Mutating a nanobody against a bacterial parvulin-like PPIase

The starting design is a nanobody that sits across the loops and a neighbouring helix of a bacterial parvulin-like PPIase. All structures and binding effects described here are computed; none has been measured in a laboratory.

Target: MADQVGAAHILLMYAGSARSTATRSKEEALQQIKDMKTEIDNGADFGELAQQHSDCPSGASGGDLGTFGRGQMVPEFEQAAFSMEVGATSDVVETDFGYHLIQRTA

Starting nanobody: QLQLVESGGGLVQAGGSLRLSCTASGSDYSLGWFRQGPGKEREFVAVIFWVSGRTYYVDSVKGRFTISRDNAKNTLYLQMNSLKSEDTAVYYCAALEGIRLGASAYWGKGTRVTVSS

Predicted starting complex, target first:
Amino acid sequence: MADQVGAAHILLMYAGSARSTATRSKEEALQQIKDMKTEIDNGADFGELAQQHSDCPSGASGGDLGTFGRGQMVPEFEQAAFSMEVGATSDVVETDFGYHLIQRTA
Amino acid sequence: QLQLVESGGGLVQAGGSLRLSCTASGSDYSLGWFRQGPGKEREFVAVIFWVSGRTYYVDSVKGRFTISRDNAKNTLYLQMNSLKSEDTAVYYCAALEGIRLGASAYWGKGTRVTVSS
Repeated sequence: MADQVGAAHILLMYAGSARSTATRSKEEALQQIKDMKTEIDNGADFGELAQQHSDCPSGASGGDLGTFGRGQMVPEFEQAAFSMEVGATSDVVETDFGYHLIQRTA
Repeated sequence: QLQLVESGGGLVQAGGSLRLSCTASGSDYSLGWFRQGPGKEREFVAVIFWVSGRTYYVDSVKGRFTISRDNAKNTLYLQMNSLKSEDTAVYYCAALEGIRLGASAYWGKGTRVTVSS
């Protein structure tokens, strides 16, 4: 079991999610993040989609969050990141902030 | 802008209970408790999420601590039961601004809890 992992993410916030200024509905955010998962599964570059679409400031760096240990991220995010193989992209993950795709980078 | 003020700390014997409070000057934040024990880094204790209302706890306090909030009073609580000496720490209230626990611009001043044997 790794004590530290590296990950990148794409976040789509929606109207009413925590700290959101987004105007898209929750339903729209869910559909858009699912569409991005499909694009990534078909060969689209995760980092480019993060730069174009992520509501997190990390999007400017391709979604990169660097490395982190357990206890450092909200639980849904941590659970997904620590359960994935390096190189994999998660299914859609929901947190209080919106919908995520997570890519394990290390 | 957001102001957080903790209270309720004190000296308590092992096995005892305390309830901490944190008054917030605003709403719409997920709020959490963190603690820093002697010679240790600040660590996550518990969070209650604003949107979902779900609670989450570090494993060492599960079953003993309960986080709750009263939105009418803008007050966050931490009920601490079955206290152990390792629970001795300064307890901080903080607002979550993103997915990183502990990366907040909004912290209280802290309230000290000392658990004696």

Numbering runs sequentially along each chain, without an antibody scheme. In the binder's CDR3, I99 nestles among target M73, V74, F77 and F97, while R100 reaches the backbone of target L65. Binder I99 and L101 also form main-chain hydrogen bonds with target V74 and Q72. Binder S30 and F49 through S52 surround target D96. At the flanks, binder D28 and Y29 hold target R19, and binder R54 and Y56 meet target E76 and P75.

1. The first mutant combines D28N and I99V. D28 forms a salt bridge with target R19, and I99 occupies the hydrophobic patch. Introduced into the binder, the pair gives a predicted affinity that is roughly conserved, and the starting design stays. N28 bonds to target R19 through the main chain, Y29 loses its hydrogen bond there, and V99 no longer reaches target F97. New contacts from binder W50 and E97 to the loop carrying target R19 may compensate.

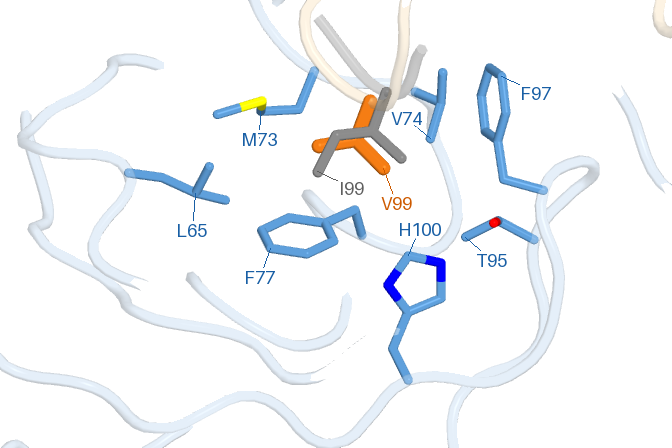
Binder I99V beside target M73, V74, F77 and F97, with the old side chain gray, the new one orange and target residues blue. Dashes in these pictures mark polar contacts in a single prediction; the text goes by what most predictions agree on, which may be fewer bonds.

2. F49K replaces a ring lying against target V74, P75 and D96, while L96W enlarges a residue that grazes target R19, V74 and F97. Predicted affinity after these mutations stands far below that of the running best. No reliable pose emerges. A charge against a nonpolar surface could be responsible, as could crowding by tryptophan.

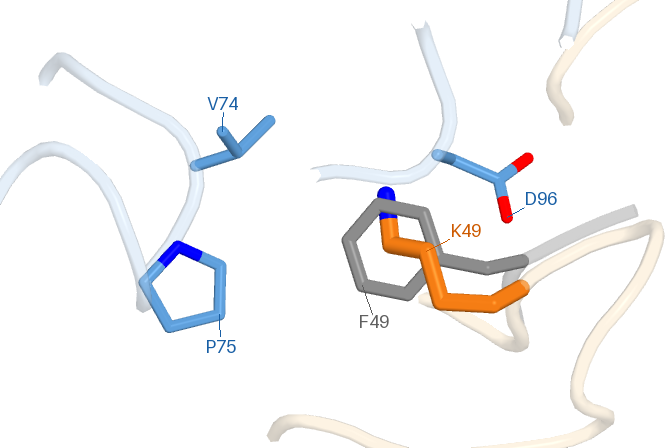
Binder F49K, laid onto the earlier design's pose, with target V74, P75 and D96.

3. V51E and R100Y alter a valine touching target S17, A18 and D96 and an arginine touching target L65 and M73. In this mutant, modelled binding is greatly diminished. The binder cannot be placed with confidence. Glutamate may be repelled by target D96, and tyrosine may fit poorly where the flexible arginine lay.

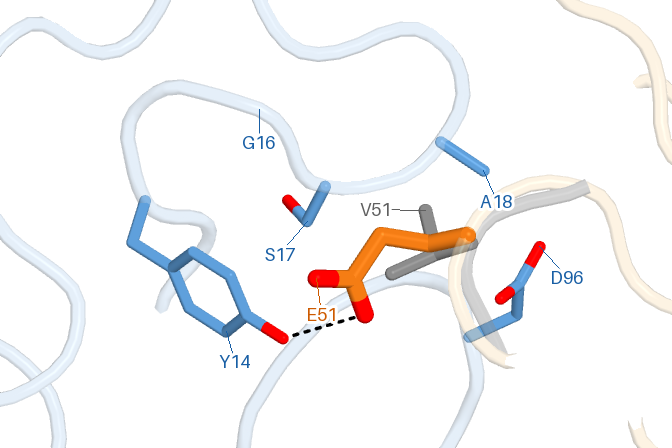
Binder V51E with target Y14, G16, S17, A18 and D96.

4. Y56Q removes the ring resting on target P75, and L101M replaces a leucine against target Q72, M73 and V74. Together they give a predicted affinity that is severely compromised. Q56 still meets the proline, and M101 keeps its backbone bond but loses packing against target Q72. Binder E97 even gains a salt bridge to target R19, so the contacts hardly explain so large a drop.

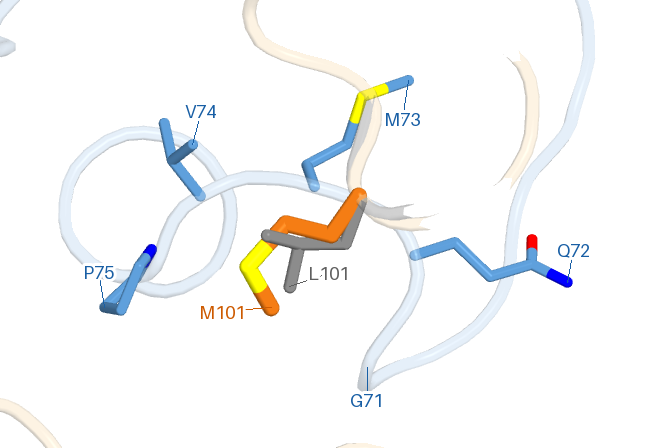
Binder L101M alongside target residues G71 through P75.

5. D28N returns, now with S30D. D28 pairs with target R19, and S30 hydrogen-bonds to target D96. Computed affinity stands above that of the running best, and both mutations are carried forward. N28 and binder E97 make backbone hydrogen bonds with target R19, replacing the salt bridge and the hydrogen bond from Y29. D30 presses against target D96 despite their like charges. Closer packing may outweigh the repulsion, but the contacts give no clear explanation.

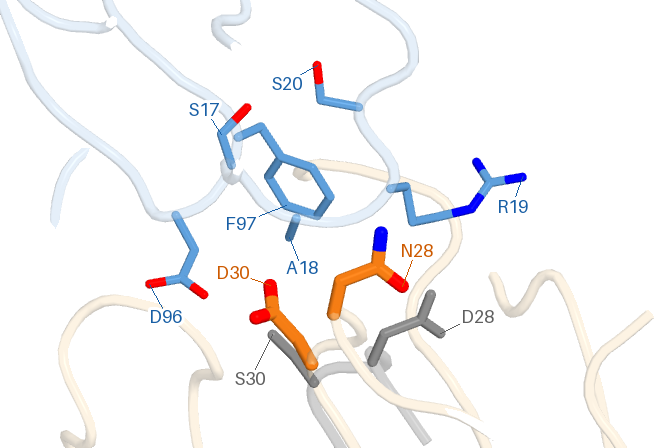
Binder S30D and D28N near target A18, R19, D96 and F97.

6. Y29I replaces a ring leaning on target R19, and G102Y adds one where glycine skims target Q72. Predicted binding is essentially preserved, and the running best is unchanged. I29 makes no lasting contact, binder E97 loses its bond to target R19, and Y102 only brushes target G71 and Q72. An added hydrogen bond from binder S52 to target D96 may offset the losses.

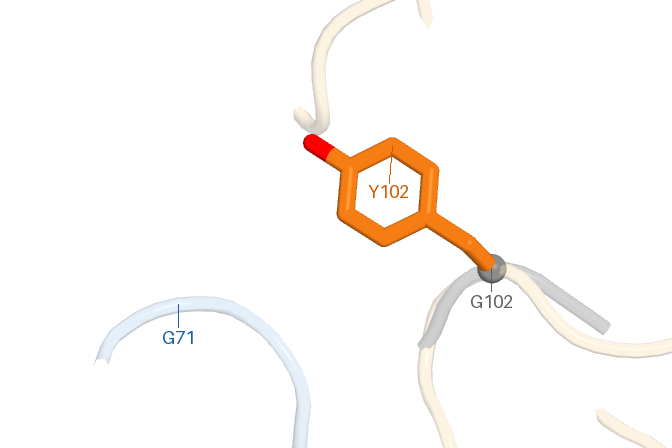
Binder G102Y next to target G71.

7. L96Y and E97G change adjacent CDR3 residues. L96 lightly touches target R19, V74 and F97, and E97 has a backbone hydrogen bond with that arginine. Introduced together, they leave the expected affinity badly compromised, with no dependable pose. A bulky ring followed by a flexible glycine could distort the loop that presents binder I99 and L101.

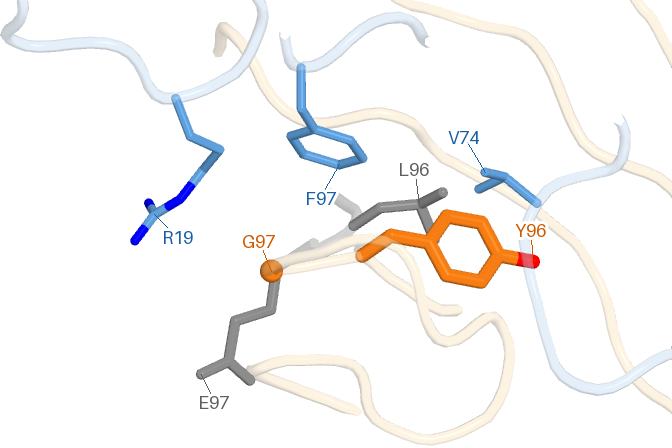
Binder L96Y and E97G with target R19, V74 and F97.

8. D30M and E97T remove two acids, the first against target D96 and the second linked to target R19 by a backbone bond. Predicted affinity falls far below that of the running best. The binding geometry is uncertain, leaving the cause unresolved. Relieving the like-charge pairing is evidently not enough in this combination.

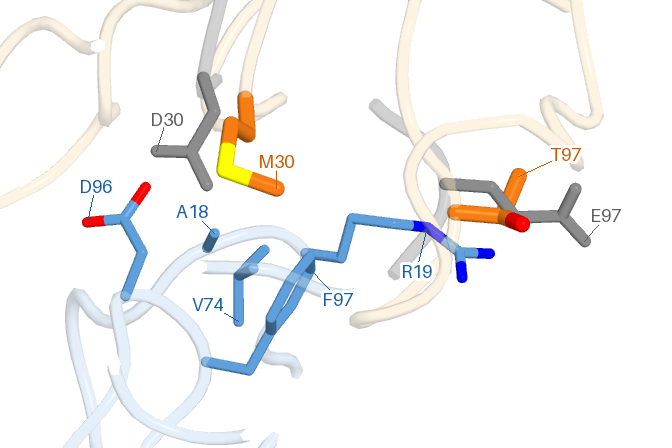
Binder D30M and E97T with target A18, R19, V74, D96 and F97.

9. N28L and L101S alter residues whose main chains bond to target R19 and Q72, respectively; L101 also covers target M73 and V74. Modelled binding is sharply diminished, and no trustworthy pose results. Serine would leave that nonpolar surface less well covered, although leucine at position 28 might also disturb CDR1.

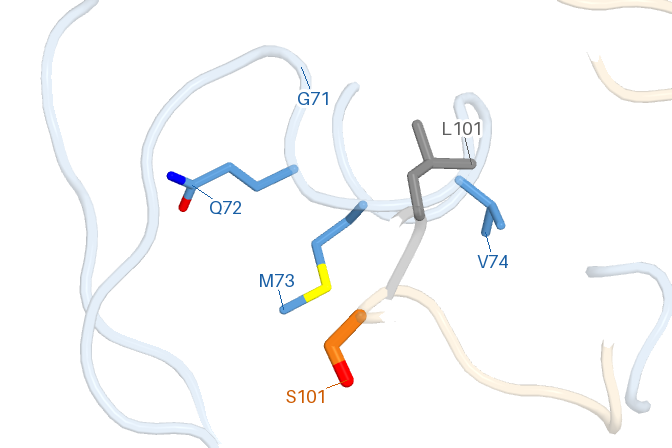
Binder L101S, laid onto the earlier design's pose, with target G71 through V74.

10. W50R and A105E add charges where W50 has a backbone bond with target D96 and A105 grazes target R19. The pair gives a predicted affinity that is compromised. R50 keeps the backbone bond and binder S52 gains a hydrogen bond to the same aspartate. However, E105 finds no steady partner and binder N28 loses its bond to target R19, so a looser hold on that loop may be the cost.

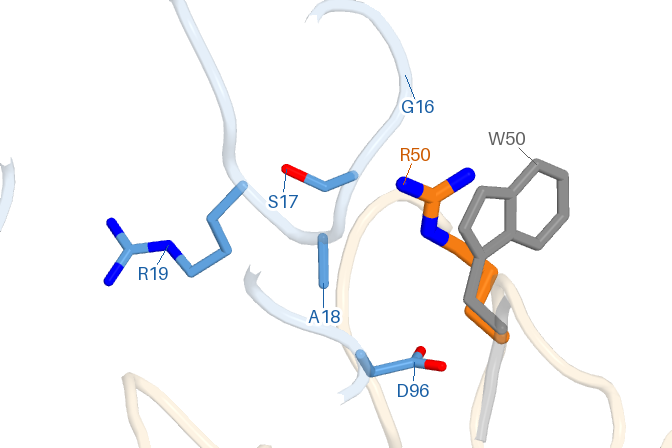
Binder W50R beside target G16 through R19 and D96.

11. I99V reappears with A105D. I99 sits among target M73, V74, F77 and F97, and A105 just reaches target R19. Computed affinity stands above that of the running best, and both mutations are kept. D105 forms a salt bridge with target R19, whose backbone bond with binder E97 passes to binder L96. V99 again gives up target F97. The salt bridge is the likelier source of the gain, though neither mutation is tested alone.

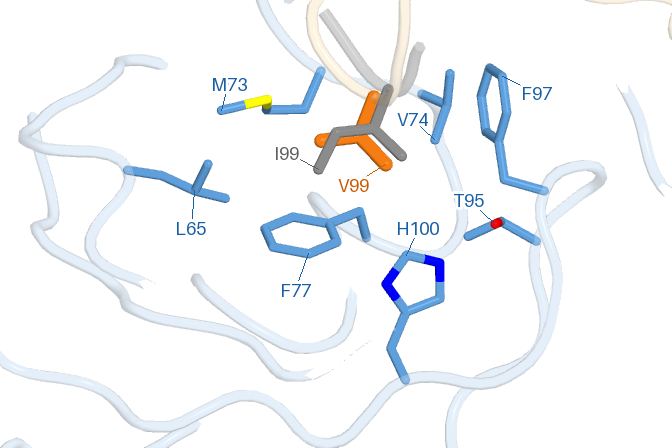
Binder I99V among target L65, M73, V74, F77 and F97.

12. R54N and Y106H come next. In the running best, R54 only skims target E76, while Y106 rests against target R19. Predicted binding is greatly diminished in this mutant. N54 gains a hydrogen bond to target D96, but H106 makes no persistent contact. Aromatic rings make good platforms for arginine, so losing the tyrosine is a plausible cause.

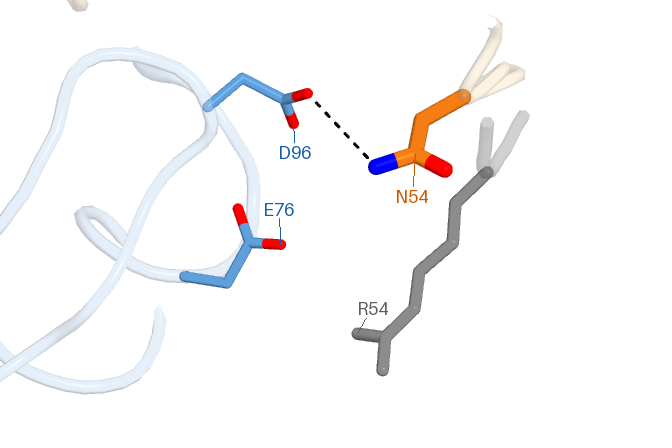
Binder R54N with target E76 and D96.

13. W50A trims a residue with a backbone bond to target D96. R100I replaces an arginine that lies on target M73 and bonds to the backbones of target L65 and T67. Together they give an expected affinity that is about conserved, and neither is kept. A50 retains its bond, suggesting that the indole is dispensable. I100 loses the hydrogen bonds but still touches target M73, which binder V99 releases. New contacts from binder V51 and S52 may compensate.

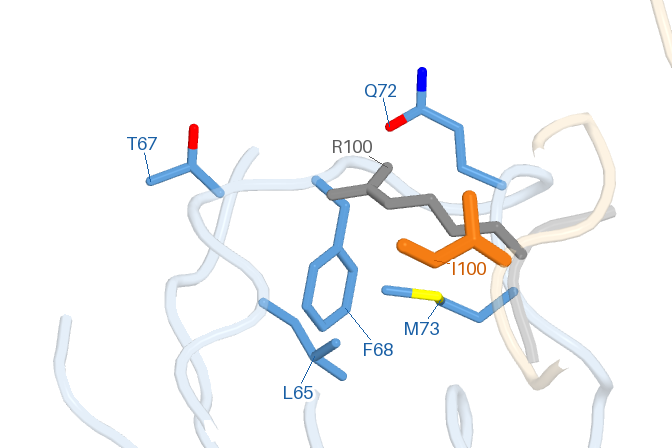
Binder R100I near target L65, T67, F68, Q72 and M73.

14. S52R lengthens a residue with a backbone bond to target D96, and Y56H changes the ring on target P75. Predicted affinity stands about level with that of the running best, which stays. R52 adds a salt bridge to target E76 and contacts with target E94 and D96, while H56 remains on the proline. The cost of desolvating and ordering an arginine may cancel its gains, or the smaller ring may offset them.

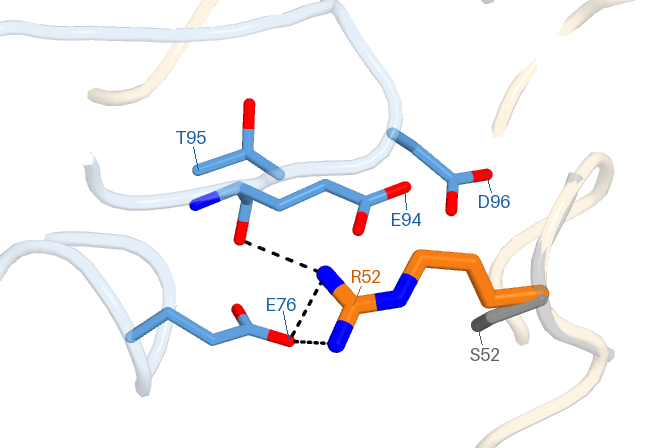
Binder S52R with target E76, E94, T95 and D96.

15. R54G and E97A strip two charged side chains that make only glancing contact, R54 with target E76 and E97 with target R19 and F97. Modelled binding is largely preserved, and the running best stands. G54 has no stable contact, and A97 brushes the same neighbours as before. Neither original side chain seems to contribute much in this background.

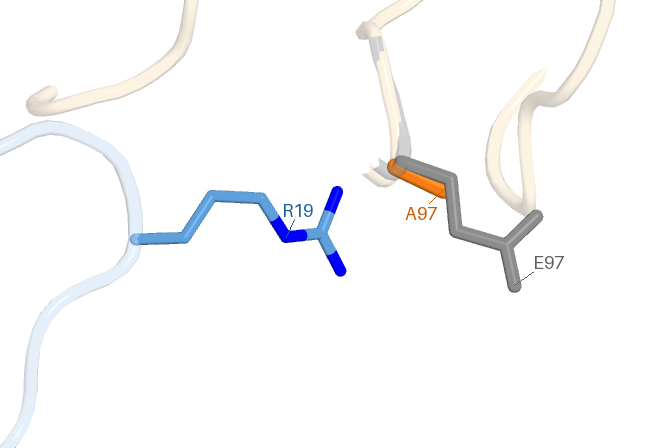
Binder E97A beside target R19.

16. S52I and R100K alter the serine with a backbone bond to target D96 and the arginine spanning target L65, T67 and M73. Introduced into the binder, they give a predicted affinity that is compromised. I52 keeps its bond, and K100 holds target L65 and M73 but loses T67. Since R100I gave up that bond too without an overall penalty, a branched hydrophobe at position 52 or a poorly accommodated lysine charge seems a likelier cause.

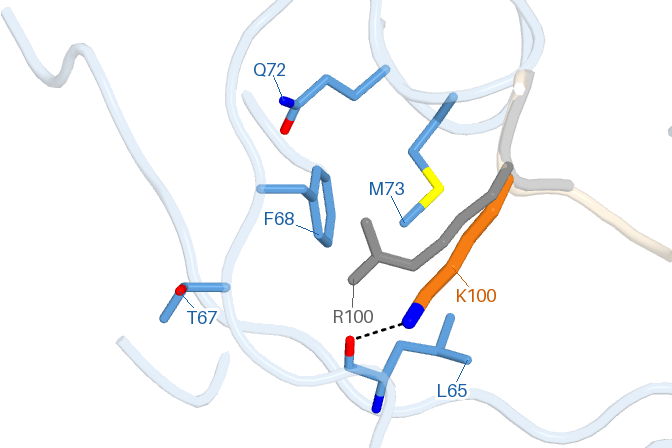
Binder R100K near target L65, T67, F68, Q72 and M73.

The best design overall is mutant 11, carrying D28N, S30D, I99V and A105D. It is predicted to bind far better than the starting nanobody.

Final sequence: QLQLVESGGGLVQAGGSLRLSCTASGSNYDLGWFRQGPGKEREFVAVIFWVSGRTYYVDSVKGRFTISRDNAKNTLYLQMNSLKSEDTAVYYCAALEGVRLGASDYWGKGTRVTVSS

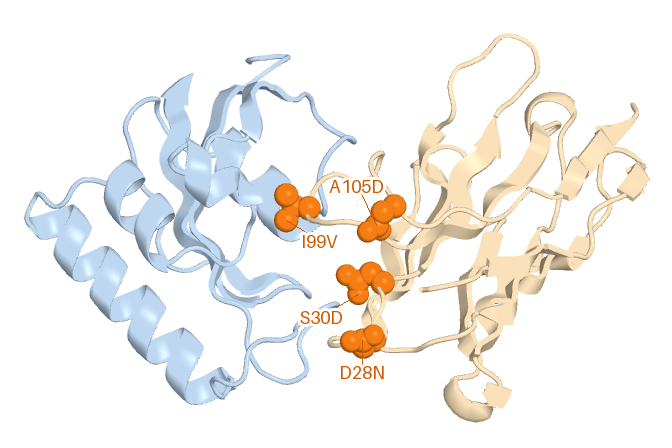
The whole final complex, with the target pale blue, the binder pale orange and the side chains that differ from the start as orange spheres.

Because the mutations come in pairs, preferences at single positions remain inferences. The predictions favor a binder that covers the target's Q72 to F77 stretch with nonpolar side chains and pairs with its backbone. On the binder, that means valine or isoleucine at 99, leucine at 101, phenylalanine at 49 and a ring at 56. Arginine at 100 adds hydrogen bonds, though isoleucine appears tolerable.

Around target D96, the predictions favor backbone bonds with binder positions 50 to 52, valine at 51 and, unexpectedly, aspartate at 30. Target R19 is best enclosed by binder D105, the rings of Y106 and the more dispensable Y29, and backbone bonds with N28 and L96.

The changes to avoid are those found in the mutants predicted to bind worst, notably charges at binder positions 49 or 51, large aromatics at 96, glutamine at 56, histidine at 106, and serine or methionine in place of L101.